# Mutating an antibody against a putative plasmid antidote protein

The target is a bacterial putative plasmid maintenance system antidote protein.

Target sequence: MTSKSRNTTTKSTQRRPKLAPVHPGEILKETLDDFGLSMNRLAQEIRVPANRISAIVAGQRAITGETALRLGRYFGTTPAYWMNMQARYDLETARDEWEFRIESEIRPRSAA

Starting antibody Fv, with heavy chain (HC) and light chain (LC) each numbered sequentially: VH: QITLKESGPTLVKPTQTLTLTCTFSGFRPYYILQILSWIRQPPGKALEWLASITLFGMKSYNPSLKSRLTVTKDTSKNQVVLTMTNMDPVDTATYYCARIRKAVFAYWGQGTLVTVSS VL: DIQMTQSPSSLSTSVGDRVTITCRASQDISKYLAWYQQKPGKAPKLLIYDATTLQSGVASRFSGSGSGTDFTFTISSLQPEDVATYFCQQYYSSSRTFGQGTKLEIK

Backbone model:
């Protein structure tokens, strides 16, 4: 039992930068703001219900493949640009919730 | 922290082509729709927007100057480049690189003075 | 292009005075107007956007009002560090245009 990992800013958690996971909806909102576009206007341009855009921006709804295709077509990006942000968010969120427990419960395989 | 820095020649002769580089840093990773702009200001005169570009490569130009302007990007070098052809003494100005946030020019470089004279 | 006309072109007042600068657009630009401060030899600094919204980190003595074609910028109590040129700028159009500026000096 080492007190440095529990009683002093000992964990790698305290020493490494701690960033909240960024939902791709935050990037979408930033994009809308920078381009001067409303959520309703975007929804019209990419032919989706307005509540889909608002839910994504609020961080309540994931970007799916269909939505990524529509956003990529509209903004001139790849669909993968949006999907990769969603995947990164999903992984970082899962890491924040589960990583300590998973590391304590699962032994890495000892040979490649 | 967002930084923007203009570089290029400070003296250009009439008819020559001006090339200016904006080197930027501190931008959010993986956000490629960030908008960088070029604006100029003749001494004692109003600011004039020249061109904008996203880091993905979408461009826009001031219509009155469009035939003389080209803006490009090299994201591997964190640079945006402005080219302006057929320079004239009336083009003497401080040239700024700026970043748009919320549709306004929120962050500015220090500017670089370009003098056009024979 | 949307023309932006500022008034006055220059202004000299005393520390503590209220300062008012106006900006008129050649067409309705809704709320899409920004105000910038530029000190000699420096780049412009954004003070106000959306006609009335104060940029983060900007002193509360600065304010803006108006919509449509007529806009007002106010310094409630002039400080020595407010000596600068002030510009309005419309972004209703993607072809953004600026007012000619108002040079503010202290008597």
């Amino acid at each position: 039992m080492t007190s440095k990992s529990r009683n002093t800013t000992t964990k790698s958690t305290q020493r490494r930068p701690k960033l909240a996971p960024v939902h791709p909806g935050e990037i979408l909102k930033e994009t809308l703001d920078d381009f001067g576009l409303s959520m309703n206007r975007l929804a019209q341009e990419i032919r989706v219900p307005a509540n889909r855009i608002s839910a994504i921006v609020a961080g309540q709804r994931a970007i799916t493949g269909e939505t990524a295709l529509r956003l990529g077509r509209y903004f001139g990006t790849t669909p993968a640009y949006w999907m990769n942000m969603q995947a990164r968010y999903d992984l970082e969120t899962a890491r924040d919730e589960w990583e300590f427990r998973i590391e304590s419960e699962i032994r890495p395989r000892s040979a490649a | 922290q967002i930084t923007l820095k203009e570089s290029g020649p400070t003296l250009v002769k009439p008819t020559q082509t001006l090339t200016l580089t904006c080197t930027f840093s501190g931008f959010r990773p993986y956000y490629i729709l960030q908008i960088l702009s070029w604006i100029r200001q003749p001494p004692g005169k109003a600011l004039e927007w020249l061109a904008s570009i996203t880091l993905f490569g979408m461009k826009s130009y001031n219509p009155s100057l469009k035939s003389r302007l080209t803006v490009t990007k090299d994201t591997s070098k964190n640079q945006v480049v402005l080219t302006m052809t057929n320079m004239d003494p009336v083009d003497t100005a401080t040239y700024y690189c700026a970043r748009i946030r919320k549709a306004v020019f929120a962050y500015w470089g220090q500017g670089t003075l370009v003098t056009v004279s024979s | 292009d949307i023309q932006m006309t500022q008034s006055p072109s220059s202004l000299s007042t005393s520390v503590g005075d209220r300062v008012t600068i106006t900006c008129r657009a050649s067409q309705d630009i809704s709320k899409y107007l920004a105000w910038y401060q530029q000190k000699p030899g420096k780049a412009p600094k954004l003070l106000i956007y959306d006609a009335t919204t104060l940029q983060s980190g900007v002193a509360s003595r600065f304010s803006g009002s108006g919509s449509g074609t007529d806009f007002t910028f106010t310094i409630s109590s002039l400080q020595p560090e407010d000596v600068a040129t002030y510009f309005c700028q419309q972004y209703y159009s993607s072809s953004r245009t600026f007012g000619q500026g108002t040079k503010l000096e202290i008597k």

All structures and binding outcomes here are computational predictions, and none has been measured.

## HC M58V

What happens when valine replaces methionine in CDR-H2?

Result: By the model, this candidate is about as likely to bind as the starting design, which remains the current lead. HC Met58 rests against target Phe35 and Phe75, whereas the shorter valine meets target Gly76. Methionine's contact with those two rings appears dispensable here.

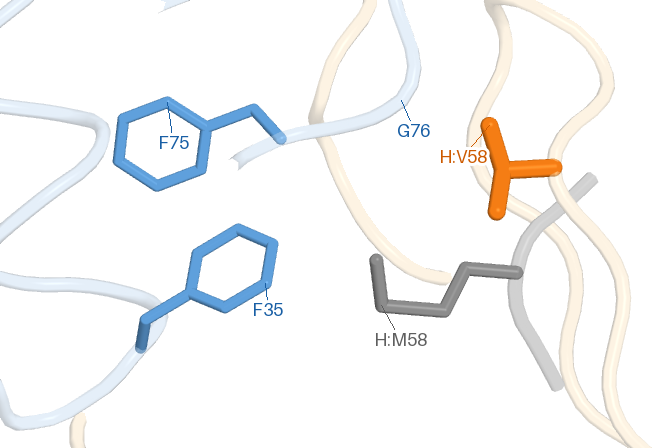
HC M58V beside target Phe35, Phe75 and Gly76, with the old side chain gray, the new one orange and target residues blue. Here and below, any dashes link polar atoms that lie close in one sampled model; the description keeps to bonds found in a majority of the models.

## HC R28I

How does CDR-H1 respond to isoleucine in place of arginine?

Result: The model finds binding less likely, so arginine stays. HC Arg28 lies against target Ile27 and forms a salt bridge with Glu30. The candidate cannot be placed reliably, but isoleucine has no charge to offer that glutamate, a plausible reason for the decline.

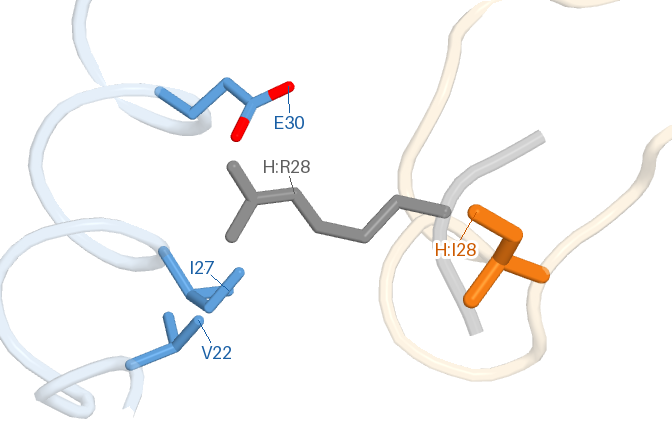
HC R28I overlaid on the current lead's pose, near target Val22, Ile27 and Glu30.

## HC K102D

What does reversing this charge in CDR-H3 do?

Result: The candidate is predicted to be less likely to bind and is set aside. HC Lys102 hydrogen-bonds to target Asp34 through its backbone. The new arrangement is uncertain, though an added negative charge may be repelled by target Asp33 and Asp34.

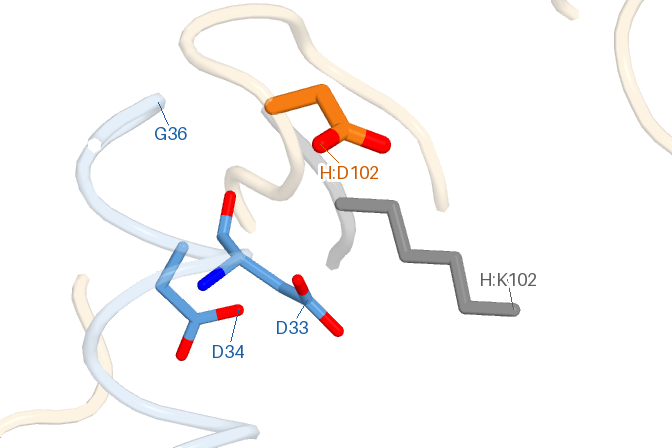
HC K102D with target Asp33, Asp34 and Gly36.

## HC I100R

Suppose a CDR-H3 isoleucine becomes arginine: what follows?

Result: Binding becomes far less likely, by the model, and the current lead stands. HC Ile100 only grazes target Asp34, and no dependable pose emerges for arginine, so contacts do not explain the drop. Perhaps isoleucine supports the shape of the loop.

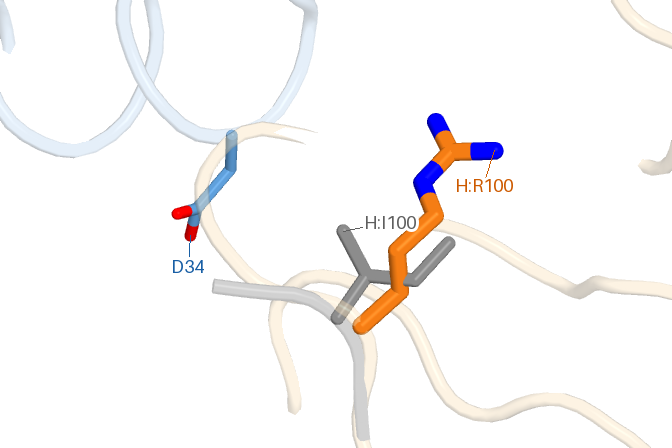
HC I100R superimposed on the current lead's pose, beside target Asp34.

## HC A103G

What comes of removing a methyl group from CDR-H3?

Result: The model rates this candidate far less likely to bind, so alanine is retained. HC Ala103 shares a backbone-to-backbone hydrogen bond with target Asp33. Glycine could in principle do the same, but its flexibility may unsettle the loop; the candidate's structure is too uncertain to tell.

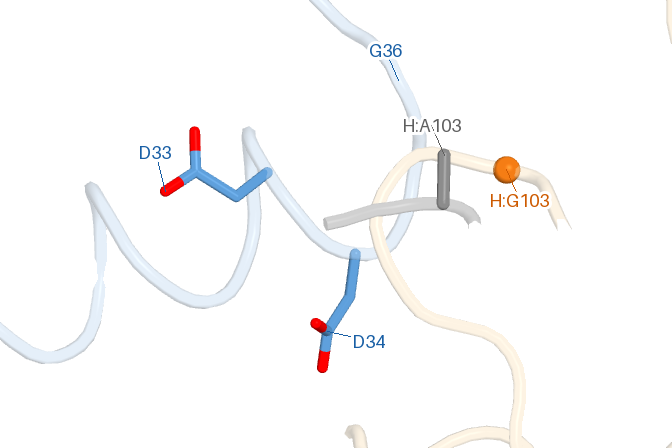
HC A103G near target Asp33, Asp34 and Gly36.

## HC A103R

And if the same alanine becomes arginine?

Result: The predicted likelihood of binding is essentially unchanged, and the mutation is not kept. HC Arg103 touches target Gly36 and gives up the backbone bond to Asp33. That bond therefore seems replaceable, which points toward flexibility as glycine's problem.

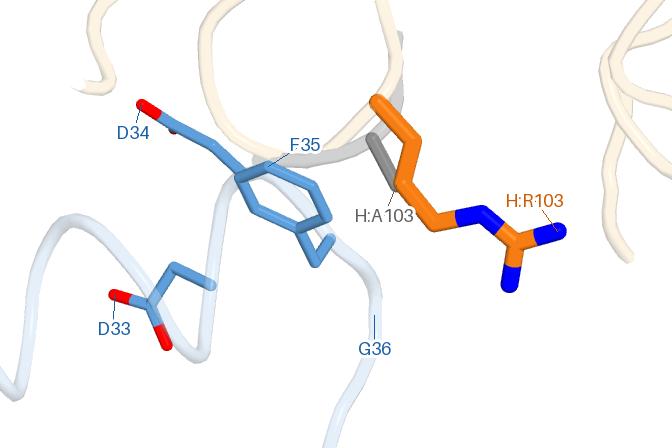
HC A103R alongside target Asp33, Asp34, Phe35 and Gly36.

## HC L33N

How does asparagine compare with the similarly sized leucine in CDR-H1?

Result: It leaves the antibody far less likely to bind, by the model, so leucine stays. HC Leu33 nestles among target Thr31, Phe75, Thr77 and Trp82. Although the candidate has no trustworthy pose, a polar amide would probably shed water in this partly aromatic pocket without finding enough hydrogen bonds in return.

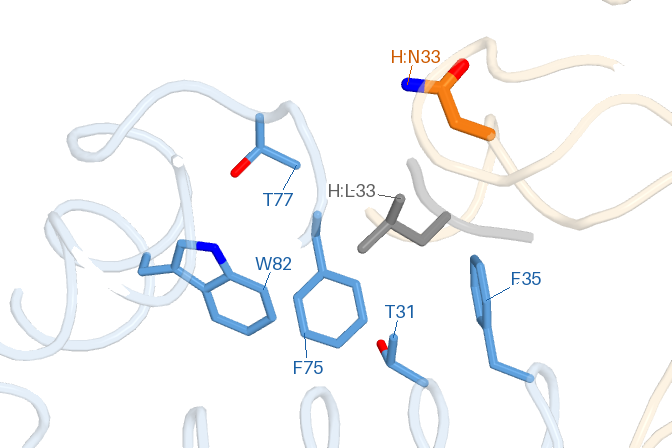
HC L33N laid over the current lead's pose, among target Thr31, Phe35, Phe75, Thr77 and Trp82.

## HC I32L

What does moving a side-chain branch in CDR-H1 change?

Result: The model finds this candidate more likely to bind, and it becomes the current lead. Both residues lean on target Tyr81 and hydrogen-bond to it through their backbone, so the differences lie elsewhere. HC Tyr31 and Lys102 gain hydrogen bonds to the backbones of target Glu30 and Asp33, respectively, and HC Phe56 shifts from target Gly76 to Tyr81. Some packing on target Asp34 and Phe35 is lost. Leucine, branching farther from the backbone, may let the loops settle more comfortably.

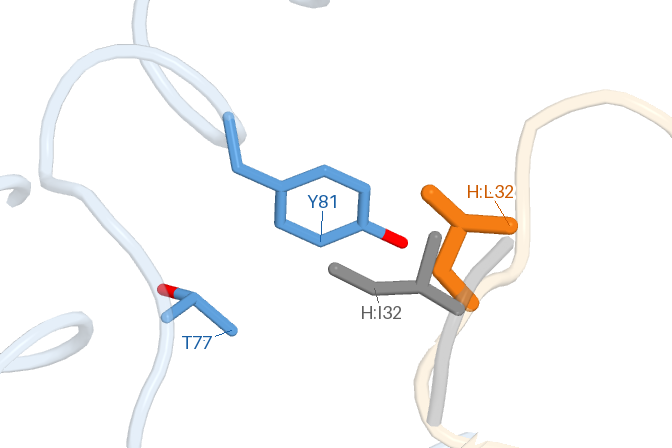
HC I32L with target Thr77 and Tyr81.

## HC S60W

With HC Leu32 in place, what happens when a CDR-H2 serine becomes tryptophan?

Result: Binding is more likely, by the model, and the current lead now carries both mutations. HC Ser60 has no consistent contact with the target, while tryptophan reaches target Phe35. Packing also returns between HC Thr54 and target Phe35, HC Met58 and target Phe75, and HC Ile35 and target Asp34. The large ring probably completes a hydrophobic cradle around target Phe35.

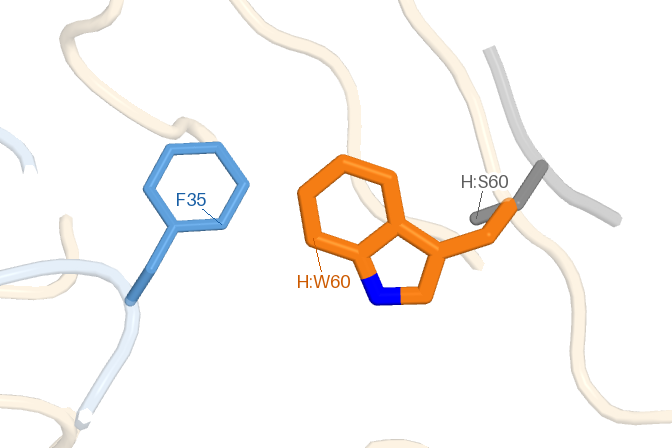
HC S60W beside target Phe35.

## HC I35V

What is the effect of shortening this CDR-H1 side chain by one carbon?

Result: The candidate is far less likely to bind in the model and is dropped. HC Ile35 spans target Asp34 and Phe35, but valine reaches only Phe35. A new hydrogen bond from HC Tyr30 to target Arg88 does not compensate, suggesting that a close fit matters here.

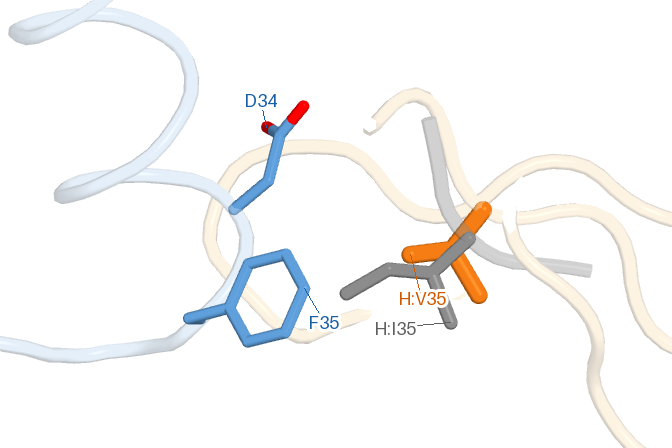
HC I35V with target Asp34 and Phe35.

## HC Y30D

How does aspartate fare in place of this CDR-H1 tyrosine?

Result: The model sees binding as about equally likely, so the current lead is unchanged. HC Tyr30 lies against target Arg88, whereas aspartate forms a salt bridge with it. Both keep a backbone hydrogen bond to target Tyr81. One way of engaging the arginine apparently substitutes for the other.

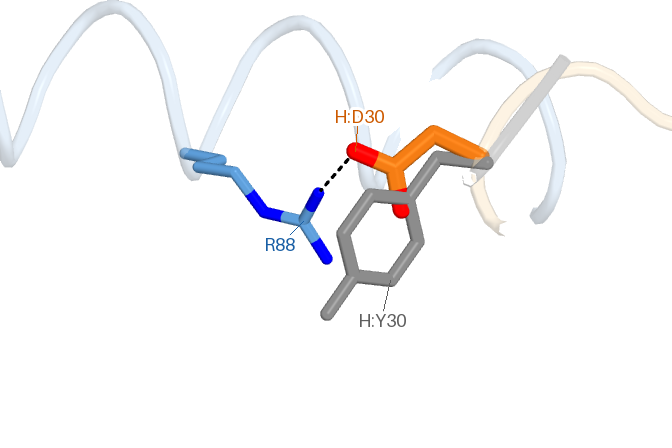
HC Y30D next to target Arg88.

## HC I100Y

What if HC Ile100 in CDR-H3 gives way to tyrosine?

Result: By the model, binding is far less likely, and isoleucine remains. In the current lead it sits against target Asp34; the tyrosine candidate cannot be positioned with confidence. Since arginine also fares badly, this site may lack room for larger, more polar side chains.

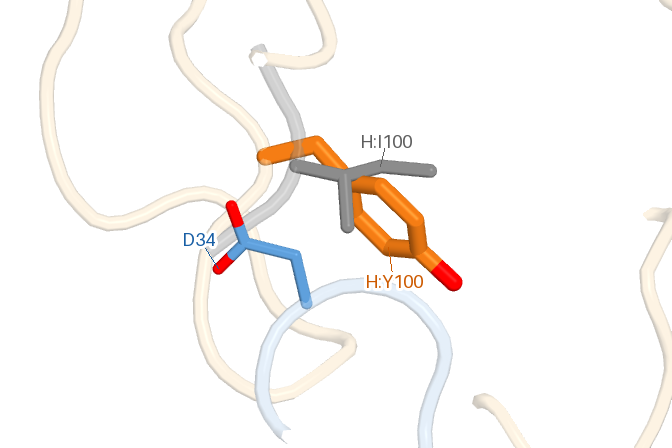
HC I100Y near target Asp34.

## HC R101D

What follows when the neighbouring CDR-H3 arginine becomes aspartate?

Result: The model judges the candidate less likely to bind, so arginine is kept. Its salt bridge with target Asp34 gives way to two negative charges close together, which presumably repel. HC Thr54 and Trp60 also lose touch with target Phe35.

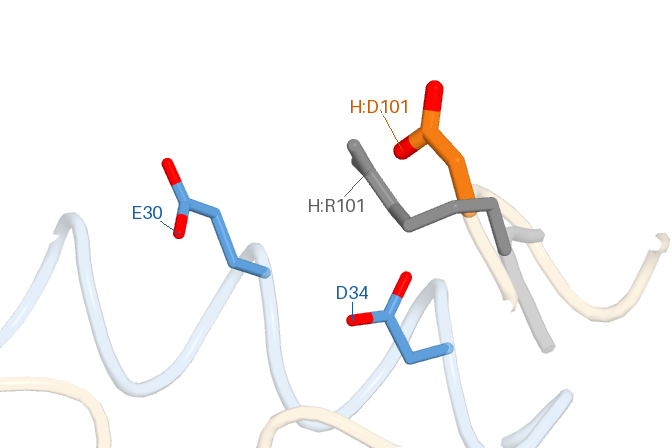
HC R101D with target Glu30 and Asp34.

## HC Y31I

How does exchanging tyrosine for isoleucine play out in CDR-H1?

Result: Binding is predicted to be less likely, and the mutation is left behind. HC Tyr31 covers target Ile27, Glu30 and Thr31, and hydrogen-bonds to Asp34 and the Glu30 backbone. Isoleucine merely brushes target Glu30 and Tyr81. The ring and hydroxyl may both matter, though this mutation cannot separate them.

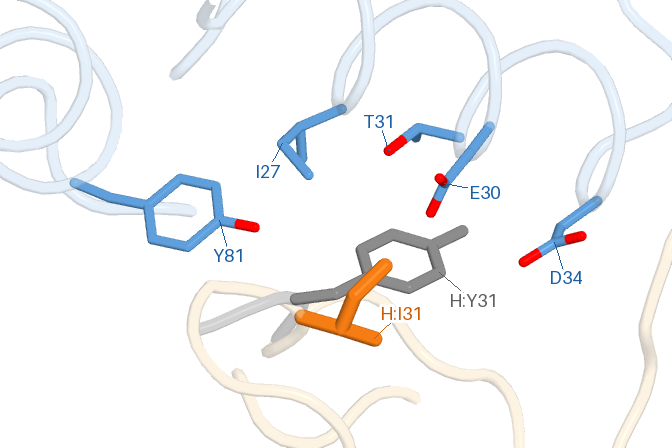
HC Y31I among target Ile27, Glu30, Thr31, Asp34 and Tyr81.

## HC F56Y

What does adding a hydroxyl to this CDR-H2 ring do?

Result: The modelled chance of binding holds about level, and phenylalanine stays. HC Phe56 contacts target Thr77, Thr78 and Tyr81. Tyrosine keeps Thr77 and Tyr81 and hydrogen-bonds to the Thr78 backbone. That bond may do little more than replace one with water.

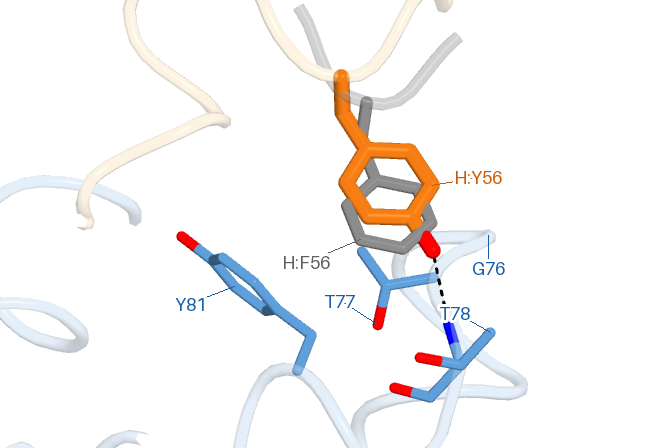
HC F56Y beside target Gly76, Thr77, Thr78 and Tyr81.

## HC I35R

What happens with arginine in place of HC Ile35 in CDR-H1?

Result: The model makes this candidate far less likely to bind, so the current lead holds. Arginine still meets target Phe35 but trades packing on Asp34 for a hydrogen bond to its backbone. HC Tyr31 and Ala103 lose their bonds to the backbones of target Glu30 and Asp33. Together with valine, this suggests a snug site suited to isoleucine's size and shape.

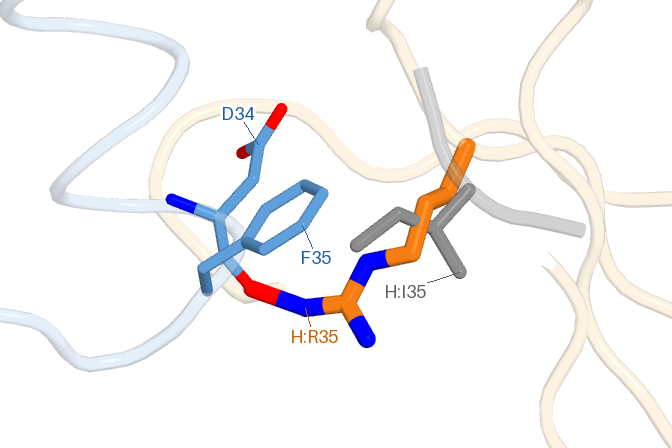
HC I35R against target Asp34 and Phe35.

## HC F56I

How does CDR-H2 respond when isoleucine replaces the aromatic ring?

Result: Binding is roughly as likely as before, by the model, and the mutation is not adopted. Isoleucine holds on to target Thr77 but loses Thr78 and Tyr81. Gains elsewhere, including a salt bridge from HC Arg28 to target Glu26, may offset this, or the ring may contribute little.

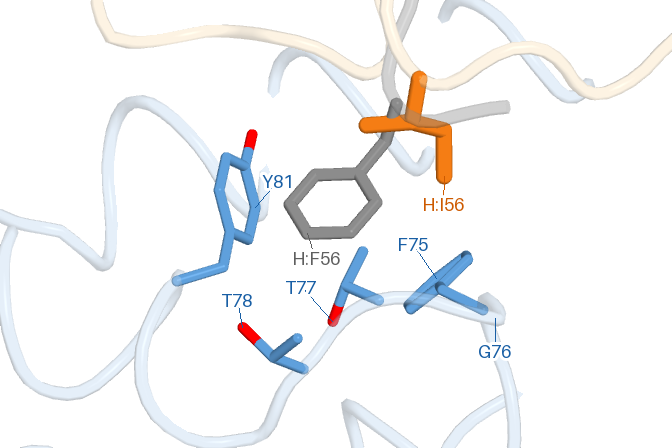
HC F56I with target Phe75, Gly76, Thr77, Thr78 and Tyr81.

## HC K102V

What about an uncharged valine in place of the CDR-H3 lysine?

Result: This candidate is less likely to bind, according to the model, and lysine remains. The backbone hydrogen bond to target Asp34 survives, but HC Tyr31 loses its contacts with target Ile27 and Glu30. Since aspartate is also unfavorable, lysine's positive charge or unbranched shape may help seat the loop by the target's acidic residues.

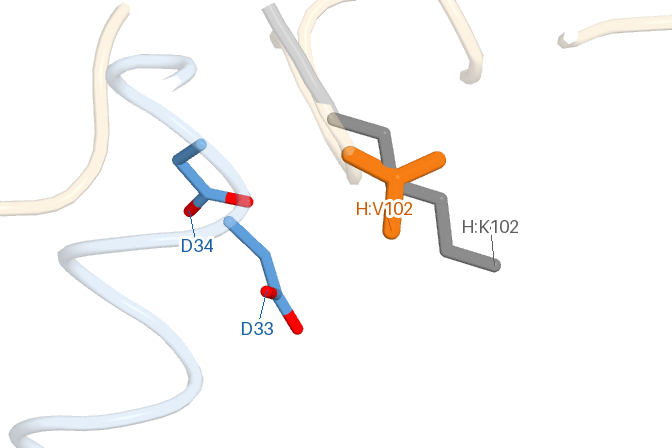
HC K102V near target Asp33 and Asp34.

## The design carrying HC I32L and S60W

The best design overall combines HC I32L and S60W with an unchanged LC. By the model, it is far more likely to bind than the start, with moderate confidence in the predicted interface.

Final sequence: VH: QITLKESGPTLVKPTQTLTLTCTFSGFRPYYLLQILSWIRQPPGKALEWLASITLFGMKWYNPSLKSRLTVTKDTSKNQVVLTMTNMDPVDTATYYCARIRKAVFAYWGQGTLVTVSS VL: DIQMTQSPSSLSTSVGDRVTITCRASQDISKYLAWYQQKPGKAPKLLIYDATTLQSGVASRFSGSGSGTDFTFTISSLQPEDVATYFCQQYYSSSRTFGQGTKLEIK

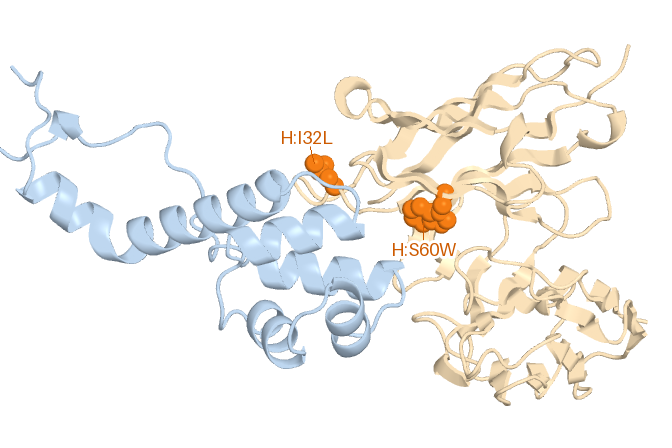
The whole final complex, with the target pale blue, the antibody pale orange and the side chains from HC I32L and S60W as orange spheres.

## What does this target want from a binder?

The predictions favor hydrophobic side chains against the target's aromatic residues: HC Leu33 by target Phe75 and Trp82, HC Leu32 on Tyr81, and HC Ile35 and Trp60 around Phe35.

Along the target's acidic helix, they favor positive charge and hydrogen bonds. HC Arg28 pairs with target Glu30, HC Arg101 with Asp34, and HC Tyr31 bonds to both target residues. The backbones of HC Lys102 and Ala103 engage the stretch at target Asp33 and Asp34.

There is some latitude at HC positions 30, 56 and 58, and arginine is tolerated at 103. The predictions argue against removing the positive charges at HC 28, 101 or 102, losing the tyrosine at 31, placing a polar amide at 33, resizing 35, enlarging 100, or putting glycine at 103.